# A nanobody at the surface of a YdhG-like protein

The starting design was a 116-residue nanobody modelled against a YdhG-like domain-containing protein from Bacteroidota. Every structure described here, and every gain, loss or neutral effect, was computed rather than measured.

Target sequence: MAQMSVNDILARYDEKIALLASQLRKFILDELKDIREIPDDSANIIGYGYGTGYKDMICTILLSKKGVKLGFYKGSELPDPNNILIGTGKIHRFAEIKSAPGIADPALKKMLIAAVAAHKKRQA

Starting nanobody: EVQLVESGGGLVQAGGSLRLSCAASGSDDIPVIMGWYRQAPGKQRVVVASITLAEETDYSNSVKGRFTISRDNAKNTVYLQMNSLKPEDTAVYYCWLSLFNGEDYWGQGTQVTVSS

Computed backbone of the complex, before any changes:
Amino acid sequence: MAQMSVNDILARYDEKIALLASQLRKFILDELKDIREIPDDSANIIGYGYGTGYKDMICTILLSKKGVKLGFYKGSELPDPNNILIGTGKIHRFAEIKSAPGIADPALKKMLIAAVAAHKKRQA
Amino acid sequence: EVQLVESGGGLVQAGGSLRLSCAASGSDDIPVIMGWYRQAPGKQRVVVASITLAEETDYSNSVKGRFTISRDNAKNTVYLQMNSLKPEDTAVYYCWLSLFNGEDYWGQGTQVTVSS
């Protein structure tokens, strides 16, 4: 089941994309204590949540040859005062991660905190 | 539970075009990957094209340059534009998707027949 490691997924991408995703990964793990890390090699996604299904996810690292995005489950419902979220789906939104300084943007940390709060509210 | 509804198949002359659609319903979860498989008479079901949530596409060699996959996440719908169709493209085409760390789902299939 979990045969593919995060490092195996990252190795599919060039050095710049892999490094940026690694930096984002470290940021997520530092900010969200005890969160589960679940790689999905079919779509080159690394999920972070307090469960194993997509509806339990707080956020996801989305990799492609074009770059790195941070996805938010039900991101359309999250407060986004700094307009960092994009996407056209009904519920999914993401932030583009273009560089390491972008990871340090306080708006991103605030979004992670909001996503955890929203998750707690959905646990009824 | 996820339900897949395919449309757009049919009979077409060689050189023609068809556009397949497949809409997913029954779950708020977004598919992390969607795609199309096909099964020609007497053969195994094989991948035709796939597209990830990050919009990364992959095509079998036999359809590259002729087929284009796209997805509309607002509608949870995947499309397959099939151009320059050949008799060897004749098959039942199956829509397919996977949810994050979850099950795969398959459509019932739609027949595509390309006459020479």
């Amino acid at each position: 089941m979990a045969q593919m490691s995060v490092n195996d997924i990252l190795a599919r991408y060039d050095e710049k994309i892999a490094l940026l995703a690694s930096q984002l990964r470290k940021f997520i793990l530092d900010e969200l204590k005890d969160i589960r890390e679940i790689p999905d090699d079919s779509a080159n996604i690394i999920g972070y949540g307090y469960g194993t299904g997509y509806k339990d996810m707080i956020c996801t690292i989305l990799l492609s040859k074009k770059g790195v995005k941070l996805g938010f489950y039900k991101g359309s419902e999250l407060p986004d005062p700094n307009n960092i979220l994009i996407g056209t789906g009904k519920i999914h939104r993401f932030a583009e991660i273009k560089s390491a300084p972008g990871i340090a943007d306080p708006a991103l940390k605030k979004m992670l905190i909001a996503a955890v709060a929203a998750h707690k509210k959905r646990q009824a | 539970e996820v339900q897949l509804v395919e449309s757009g198949g049919g009979l077409v002359q060689a050189g023609g075009s068809l556009r397949l659609s497949c809409a997913a319903s029954g779950s708020d979860d977004i598919p992390v990957i969607m795609g199309w498989y096909r099964q020609a008479p007497g053969k195994q079901r094989v991948v035709v094209a796939s597209i990830t949530l990050a919009e990364e596409t992959d095509y079998s060699n036999s359809v590259k340059g002729r087929f284009t996959i796209s997805r509309d996440n607002a509608k949870n719908t995947v499309y397959l534009q099939m151009n320059s169709l050949k008799p060897e493209d004749t098959a039942v085409y199956y829509c397919w998707l996977s949810l994050f760390n979850g099950e795969d789902y398959w459509g019932q299939g739609t027949q595509v027949t390309v006459s020479s």

Numbering runs sequentially along each chain and follows no antibody scheme. All three binding loops reached the target. In CDR1, Asp29 and Ile30 lay against target Tyr54, with Ile30 also reaching His92, while Val32 met target Ala43 and Ile45. In CDR2, Thr52 touched target Ala43, Leu53 rested on Ile45 and Leu62, and Glu56 hydrogen-bonded to Tyr13. In CDR3, Phe100 and Asn101 sat beside the target strand carrying Ile38.

Each variant carried one nanobody mutation and was compared with the reference, the best design up to that point.

## CDR3 positions 100 and 101, and CDR2 position 54

Phe100His weakened predicted binding to the target. The phenyl ring had nestled among target Ile38, Asp40, Ile45, Gly47, Tyr54 and Met57, whereas the variant could not be placed with confidence. Histidine is also aromatic, but it is smaller and more polar, which probably suited this largely nonpolar patch less well.

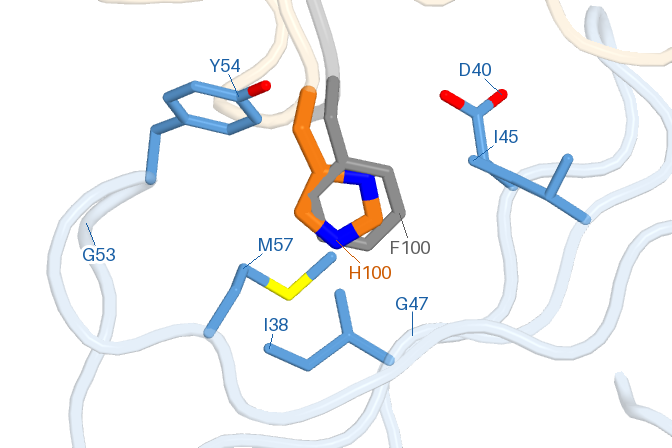
Phe100His among target Ile38, Ile45, Tyr54 and Met57, with the old side chain in gray, the new one in orange and target residues in blue. Here and below, any dashes link polar atoms that lie close in one sampled model; the text counts only contacts that most of the models share.

Under Ala54Ser, computed affinity went down. This CDR2 alanine had only grazed target Leu63 and Ser64, and the serine variant had no reliable pose. An added hydroxyl may have been awkward in that spot, though such light contacts offered little explanation.

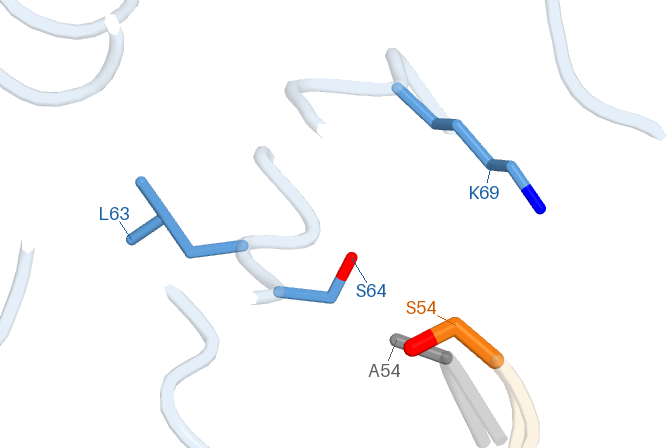
Ala54Ser, laid onto the reference pose, near target Leu63, Ser64 and Lys69.

In the presence of Asn101Arg, modelled binding appeared enhanced. Asparagine had touched target Ile38 and hydrogen-bonded to the backbone of target Thr52. Arginine gave up that bond but kept Ile38, lay against Asp40, and hydrogen-bonded to Gln3 and the Pro39 backbone, while its own backbone bonded to Asp40. Its reach and hydrogen-bond donors plausibly suited this polar stretch of strand. The variant became the reference.

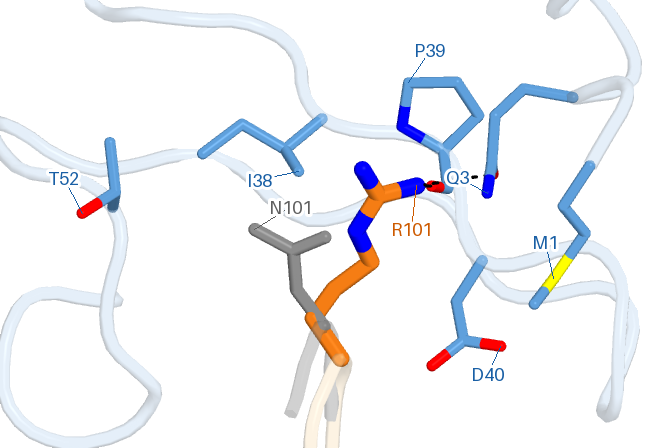
Asn101Arg beside target Gln3, Ile38, Pro39, Asp40 and Thr52.

Ala54Leu greatly weakened predicted binding. In the new reference, alanine skimmed target Leu62, Leu63, Ser64 and Lys69; with leucine, no dependable arrangement emerged. Since both a polar and a nonpolar enlargement had lost ground, the likeliest reading was a shortage of room.

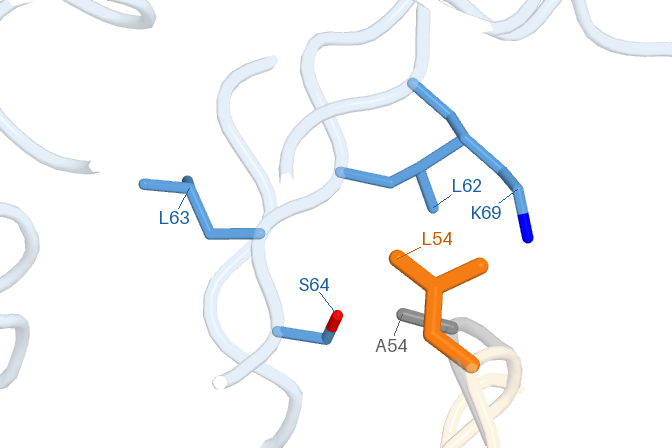
Ala54Leu next to target Leu62, Leu63, Ser64 and Lys69.

With Phe100Asn, computed affinity fell steeply. Phenylalanine had covered target Ile38, Asp40, Ile45, Tyr54 and Met57, and without it the nanobody's placement became uncertain. Like histidine, a short amide offers less nonpolar surface, suggesting that the patch called for a large hydrophobic group.

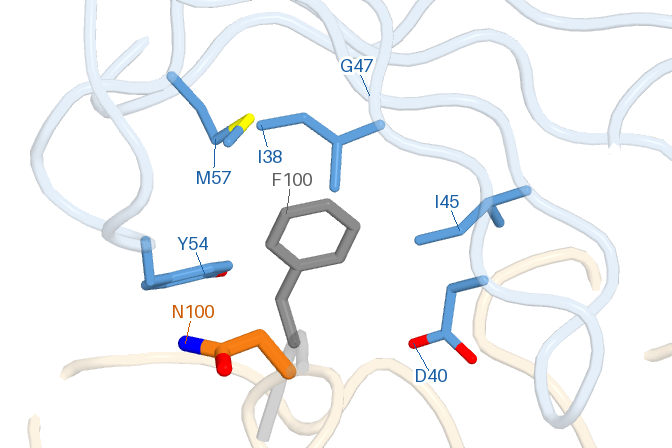
Phe100Asn amid target Ile38, Asp40, Ile45, Tyr54 and Met57.

## CDR2 and the neighbouring CDR1 loop

With Glu56Arg present, modelled binding appeared greatly diminished. Glutamate had rested against target Ser64 and hydrogen-bonded to Tyr13 and the backbone of Lys65. The arginine variant found no trustworthy pose. Swapping a negatively charged hydrogen-bond acceptor for a positively charged donor was probably a poor match for those partners.

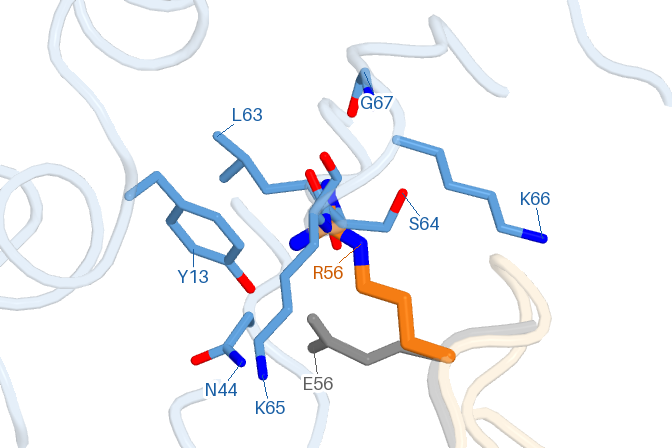
Glu56Arg, laid onto the reference pose, near target Tyr13, Asn44, Ser64 and Lys65.

Ile30Thr left predicted binding about the same. Isoleucine had leaned on target Tyr54, while threonine merely brushed Tyr54 and His92, and nanobody Arg101 no longer lay against target Asp40. The full bulk of isoleucine seemed dispensable, but with no clear gain the mutation was not kept.

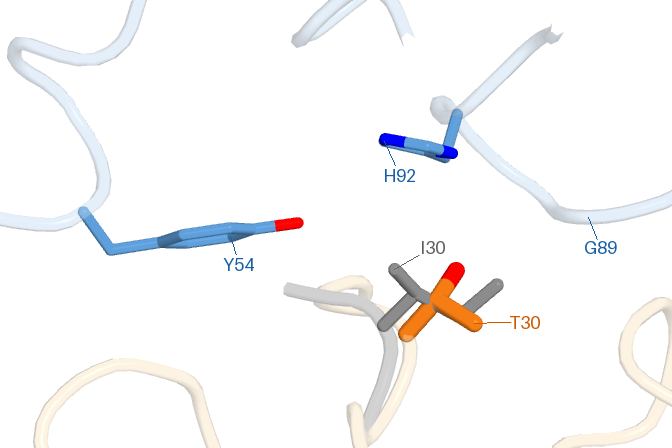
Ile30Thr beside target Tyr54, Gly89 and His92.

Under Leu53Lys, computed affinity dropped. Leucine had been in contact with target Ile45 and Phe94. Lysine instead formed a salt bridge with target Asp40, hydrogen-bonded to Ser42 and touched Tyr54, with the nanobody in a different pose. The new polar bonds apparently did not make up for the arrangement that was lost, a reminder to judge a salt bridge together with the rest of the interface.

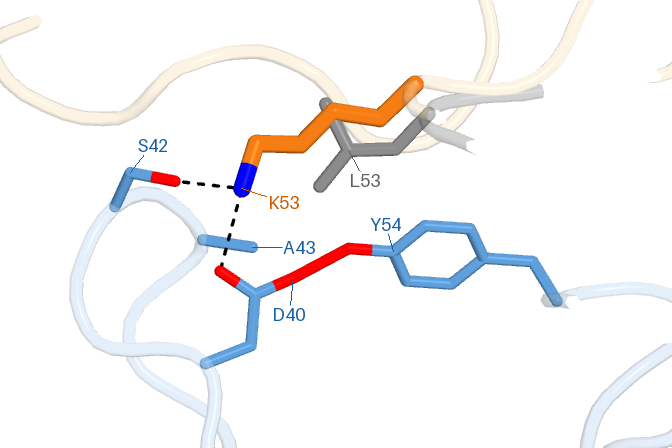
Leu53Lys, with the reference nanobody laid onto the new pose, near target Asp40, Ser42, Ala43 and Tyr54.

In the presence of Thr52Trp, modelled binding appeared much reduced. The small threonine had sat against target Ala43, and the tryptophan variant could not be docked convincingly. The indole was probably too bulky for so close an approach to the target loop.

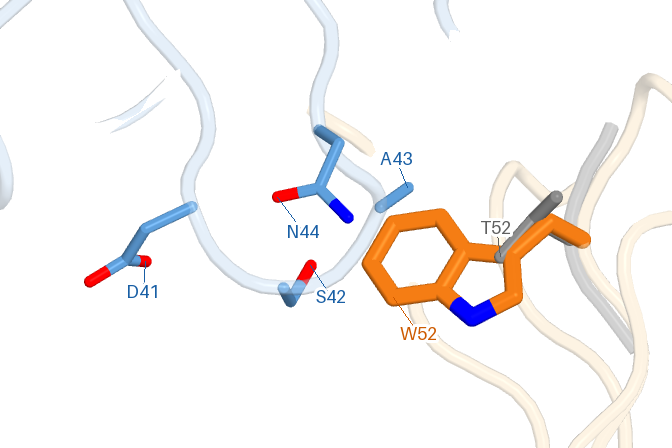
Thr52Trp, laid onto the reference pose, against target Ser42, Ala43 and Asn44.

Glu56Leu sharply weakened predicted binding, and left the pose unresolved. Leucine's side chain cannot reproduce glutamate's hydrogen bonds to target Tyr13 and the Lys65 backbone. Nonpolar bulk beside Ser64 seemed to be no substitute for them.

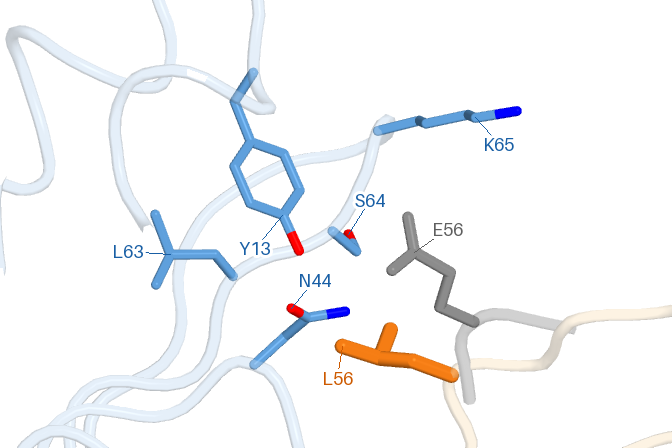
Glu56Leu near target Tyr13, Asn44, Ser64 and Lys65.

Under Glu56Ser, computed affinity went far down, again without a well-defined complex. Serine can form hydrogen bonds, but it is uncharged and was probably too short to span target Tyr13 and the Lys65 backbone as glutamate had. Polarity alone did not appear to be enough.

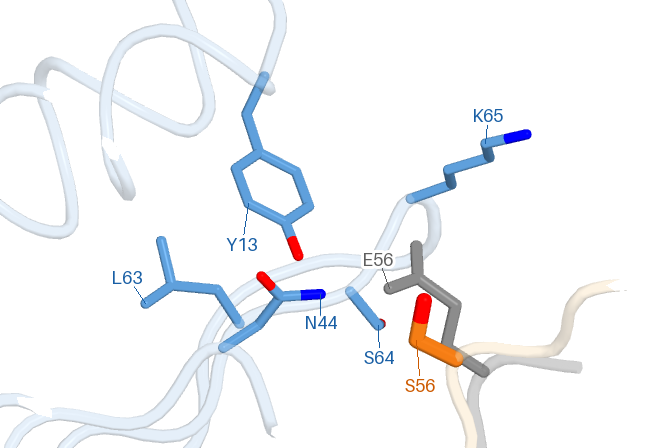
Glu56Ser facing target Tyr13, Ser64 and Lys65.

With Leu53Pro, modelled binding appeared diminished. Leucine's contacts with target Ile45 and Phe94 gave way to an uncertain placement. Proline, like lysine, removed the branched hydrophobic group that reached those residues, and its ring may also have distorted CDR2.

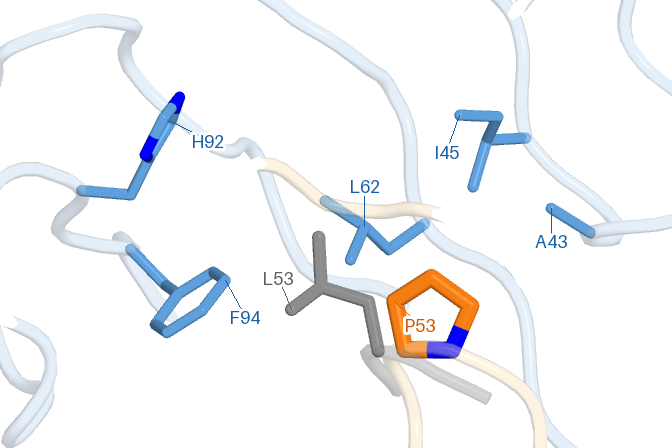
Leu53Pro near target Ile45, Leu62, His92 and Phe94.

## CDR1 beside target Tyr54

Asp29Ser weakened predicted binding. Both residues lay against target Tyr54, so the local contact did not account for the decline. Farther away, nanobody Arg101 lost its hydrogen bond to the target Pro39 backbone and its side-chain contact with Asp40. Aspartate may have helped position the nanobody as a whole.

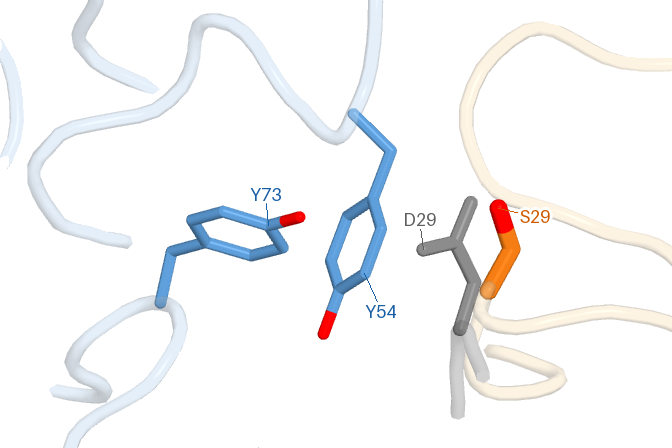
Asp29Ser beside target Tyr54 and Tyr73.

Under Ile30Pro, computed affinity rose markedly. In the reference, isoleucine had engaged only target Tyr54, whereas proline settled against both Tyr54 and His92, although nanobody Leu53 lost touch with target Ile45. Proline often sits well against aromatic rings, and it restricts the backbone. Since the similarly small threonine had brought no gain, ring shape or loop stiffening was a likelier cause than size. This variant, which retained Arg101, became the reference.

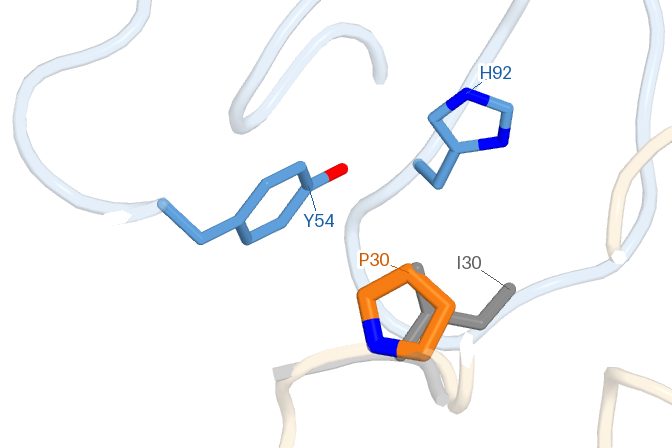
Ile30Pro with target Tyr54 and His92.

## CDR3 and CDR2 along the target's strands and loops

In the presence of Arg101Phe, modelled binding appeared severely diminished. Arginine had lain along target Ile38 and Asp40, with hydrogen bonds to Asp40 and the Pro39 backbone. Phenylalanine kept Ile38 but otherwise met target Thr52, Gly53 and Met57, forming no hydrogen bonds. In CDR2, Leu53 also parted from target His92, and Ala54 from Leu62. The polar attachment to the strand seemed worth more than extra nonpolar contact.

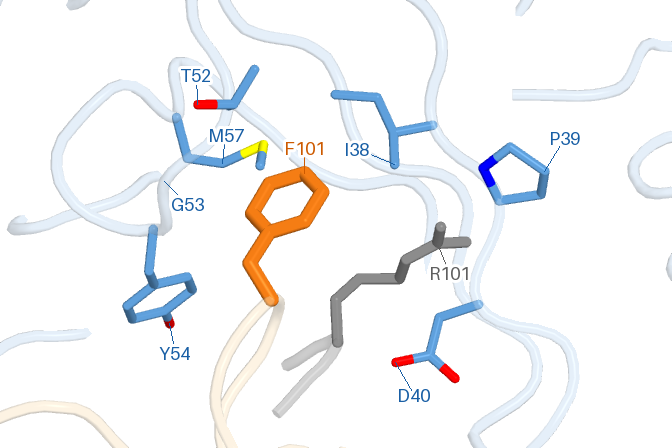
Arg101Phe among target Ile38, Pro39, Asp40, Thr52, Gly53 and Met57.

Ser98Arg left predicted binding essentially unchanged. This CDR3 serine had no consistent partner on the target. Arginine reached target Ser42, and nanobody Leu53 regained target Ile45, yet the added contacts brought no clear benefit, perhaps because immobilizing a long side chain carries a cost. The reference stayed as it was.

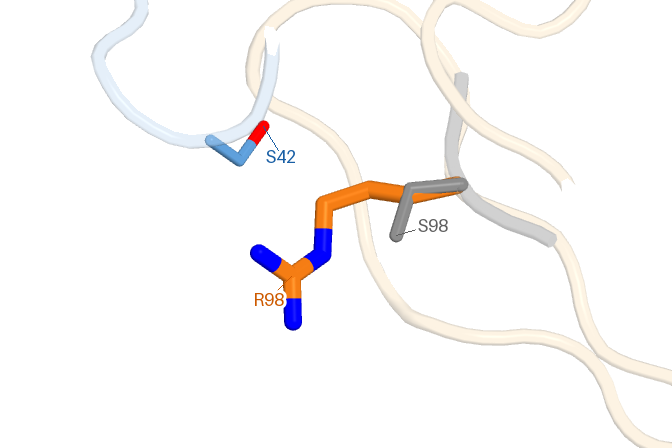
Ser98Arg next to target Ser42.

Under Glu56Gln, computed affinity declined. In this reference, glutamate hydrogen-bonded to target Asn44 as well as Tyr13 and the Lys65 backbone, and lay against Tyr13 and Ser64. Glutamine preserved everything except the Asn44 bond. It cost less than arginine, leucine or serine had in the earlier background, suggesting that length and shape did part of the work and the charged carboxylate did the rest.

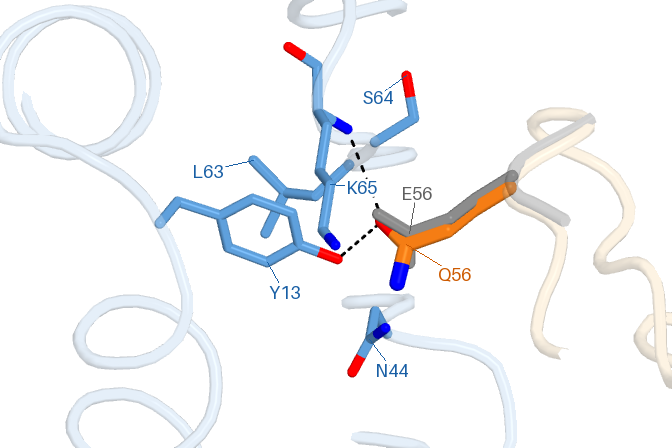
Glu56Gln with target Tyr13, Asn44, Ser64 and Lys65.

With Leu53Thr present, modelled binding appeared much weaker. Leucine now rested against target His92, and the shorter, more polar threonine yielded no credible pose. Although leucine's partners had varied between references, the losses with lysine, proline and threonine all pointed to a need for its nonpolar bulk.

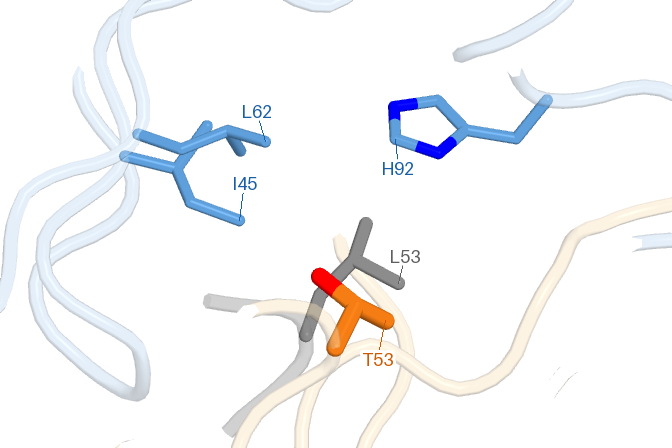
Leu53Thr, laid onto the reference pose, near target Ile45, Leu62 and His92.

Leu99Tyr strengthened predicted binding. Both the old and the new CDR3 side chain made only fleeting contact with target Asp40, and the one change elsewhere was that framework Ala74 lost contact with target Thr88. The contacts therefore did not explain the gain; tyrosine may have supported the loop carrying Phe100 and Arg101. The mutation was carried forward.

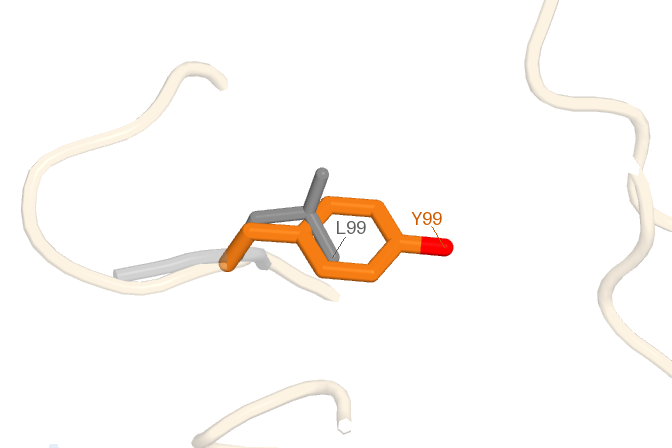
Leu99Tyr, with no target residue close enough to be drawn.

## The interface as a whole

The best design overall was Ile30Pro + Leu99Tyr + Asn101Arg. Its predicted binding was far better than that of the starting nanobody, and its interface was modelled with confidence.

Final nanobody: EVQLVESGGGLVQAGGSLRLSCAASGSDDPPVIMGWYRQAPGKQRVVVASITLAEETDYSNSVKGRFTISRDNAKNTVYLQMNSLKPEDTAVYYCWLSYFRGEDYWGQGTQVTVSS

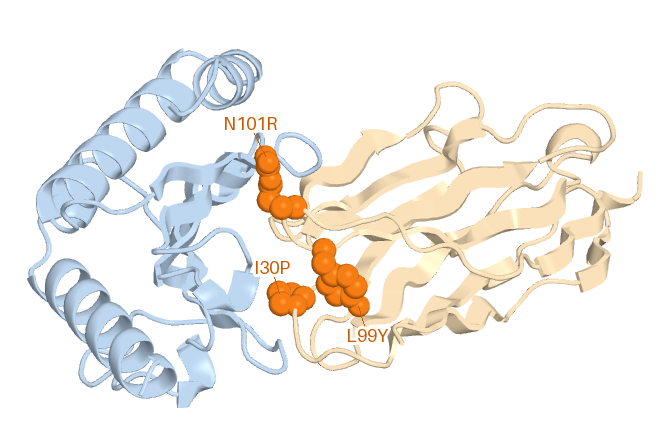
The whole final complex, with the target in pale blue, the nanobody in pale orange and the side chains that differ from the start as orange spheres.

In CDR3, the predictions favored a large hydrophobic ring at position 100, where phenylalanine covered the patch formed by target Ile38, Ile45, Tyr54 and Met57. Position 101 did best with a long hydrogen-bonding side chain, arginine, running along target Ile38, Pro39 and Asp40. Tyrosine was preferred to leucine at 99, for reasons that remained unclear.

In CDR1, they favored proline at 30, against target Tyr54 and His92, and aspartate at 29, which in the final model also formed a salt bridge with target Lys55. Asp28 touched target Lys90, and Val32 met target Ala43 and Ile45, but neither position was varied.

In CDR2, they favored the original residues: compact threonine at 52 against target Ala43, hydrophobic leucine at 53 against His92, and small alanine at 54 against Leu62. Glutamate at 56, bonded to target Tyr13, Asn44 and the Lys65 backbone, outperformed every replacement tried.

The changes to avoid, according to these predictions, were added bulk at 52 or 54, polar residues at 100, loss of leucine's hydrophobic reach at 53, removal of the carboxylate at 29 or 56, and a nonpolar ring in place of arginine at 101.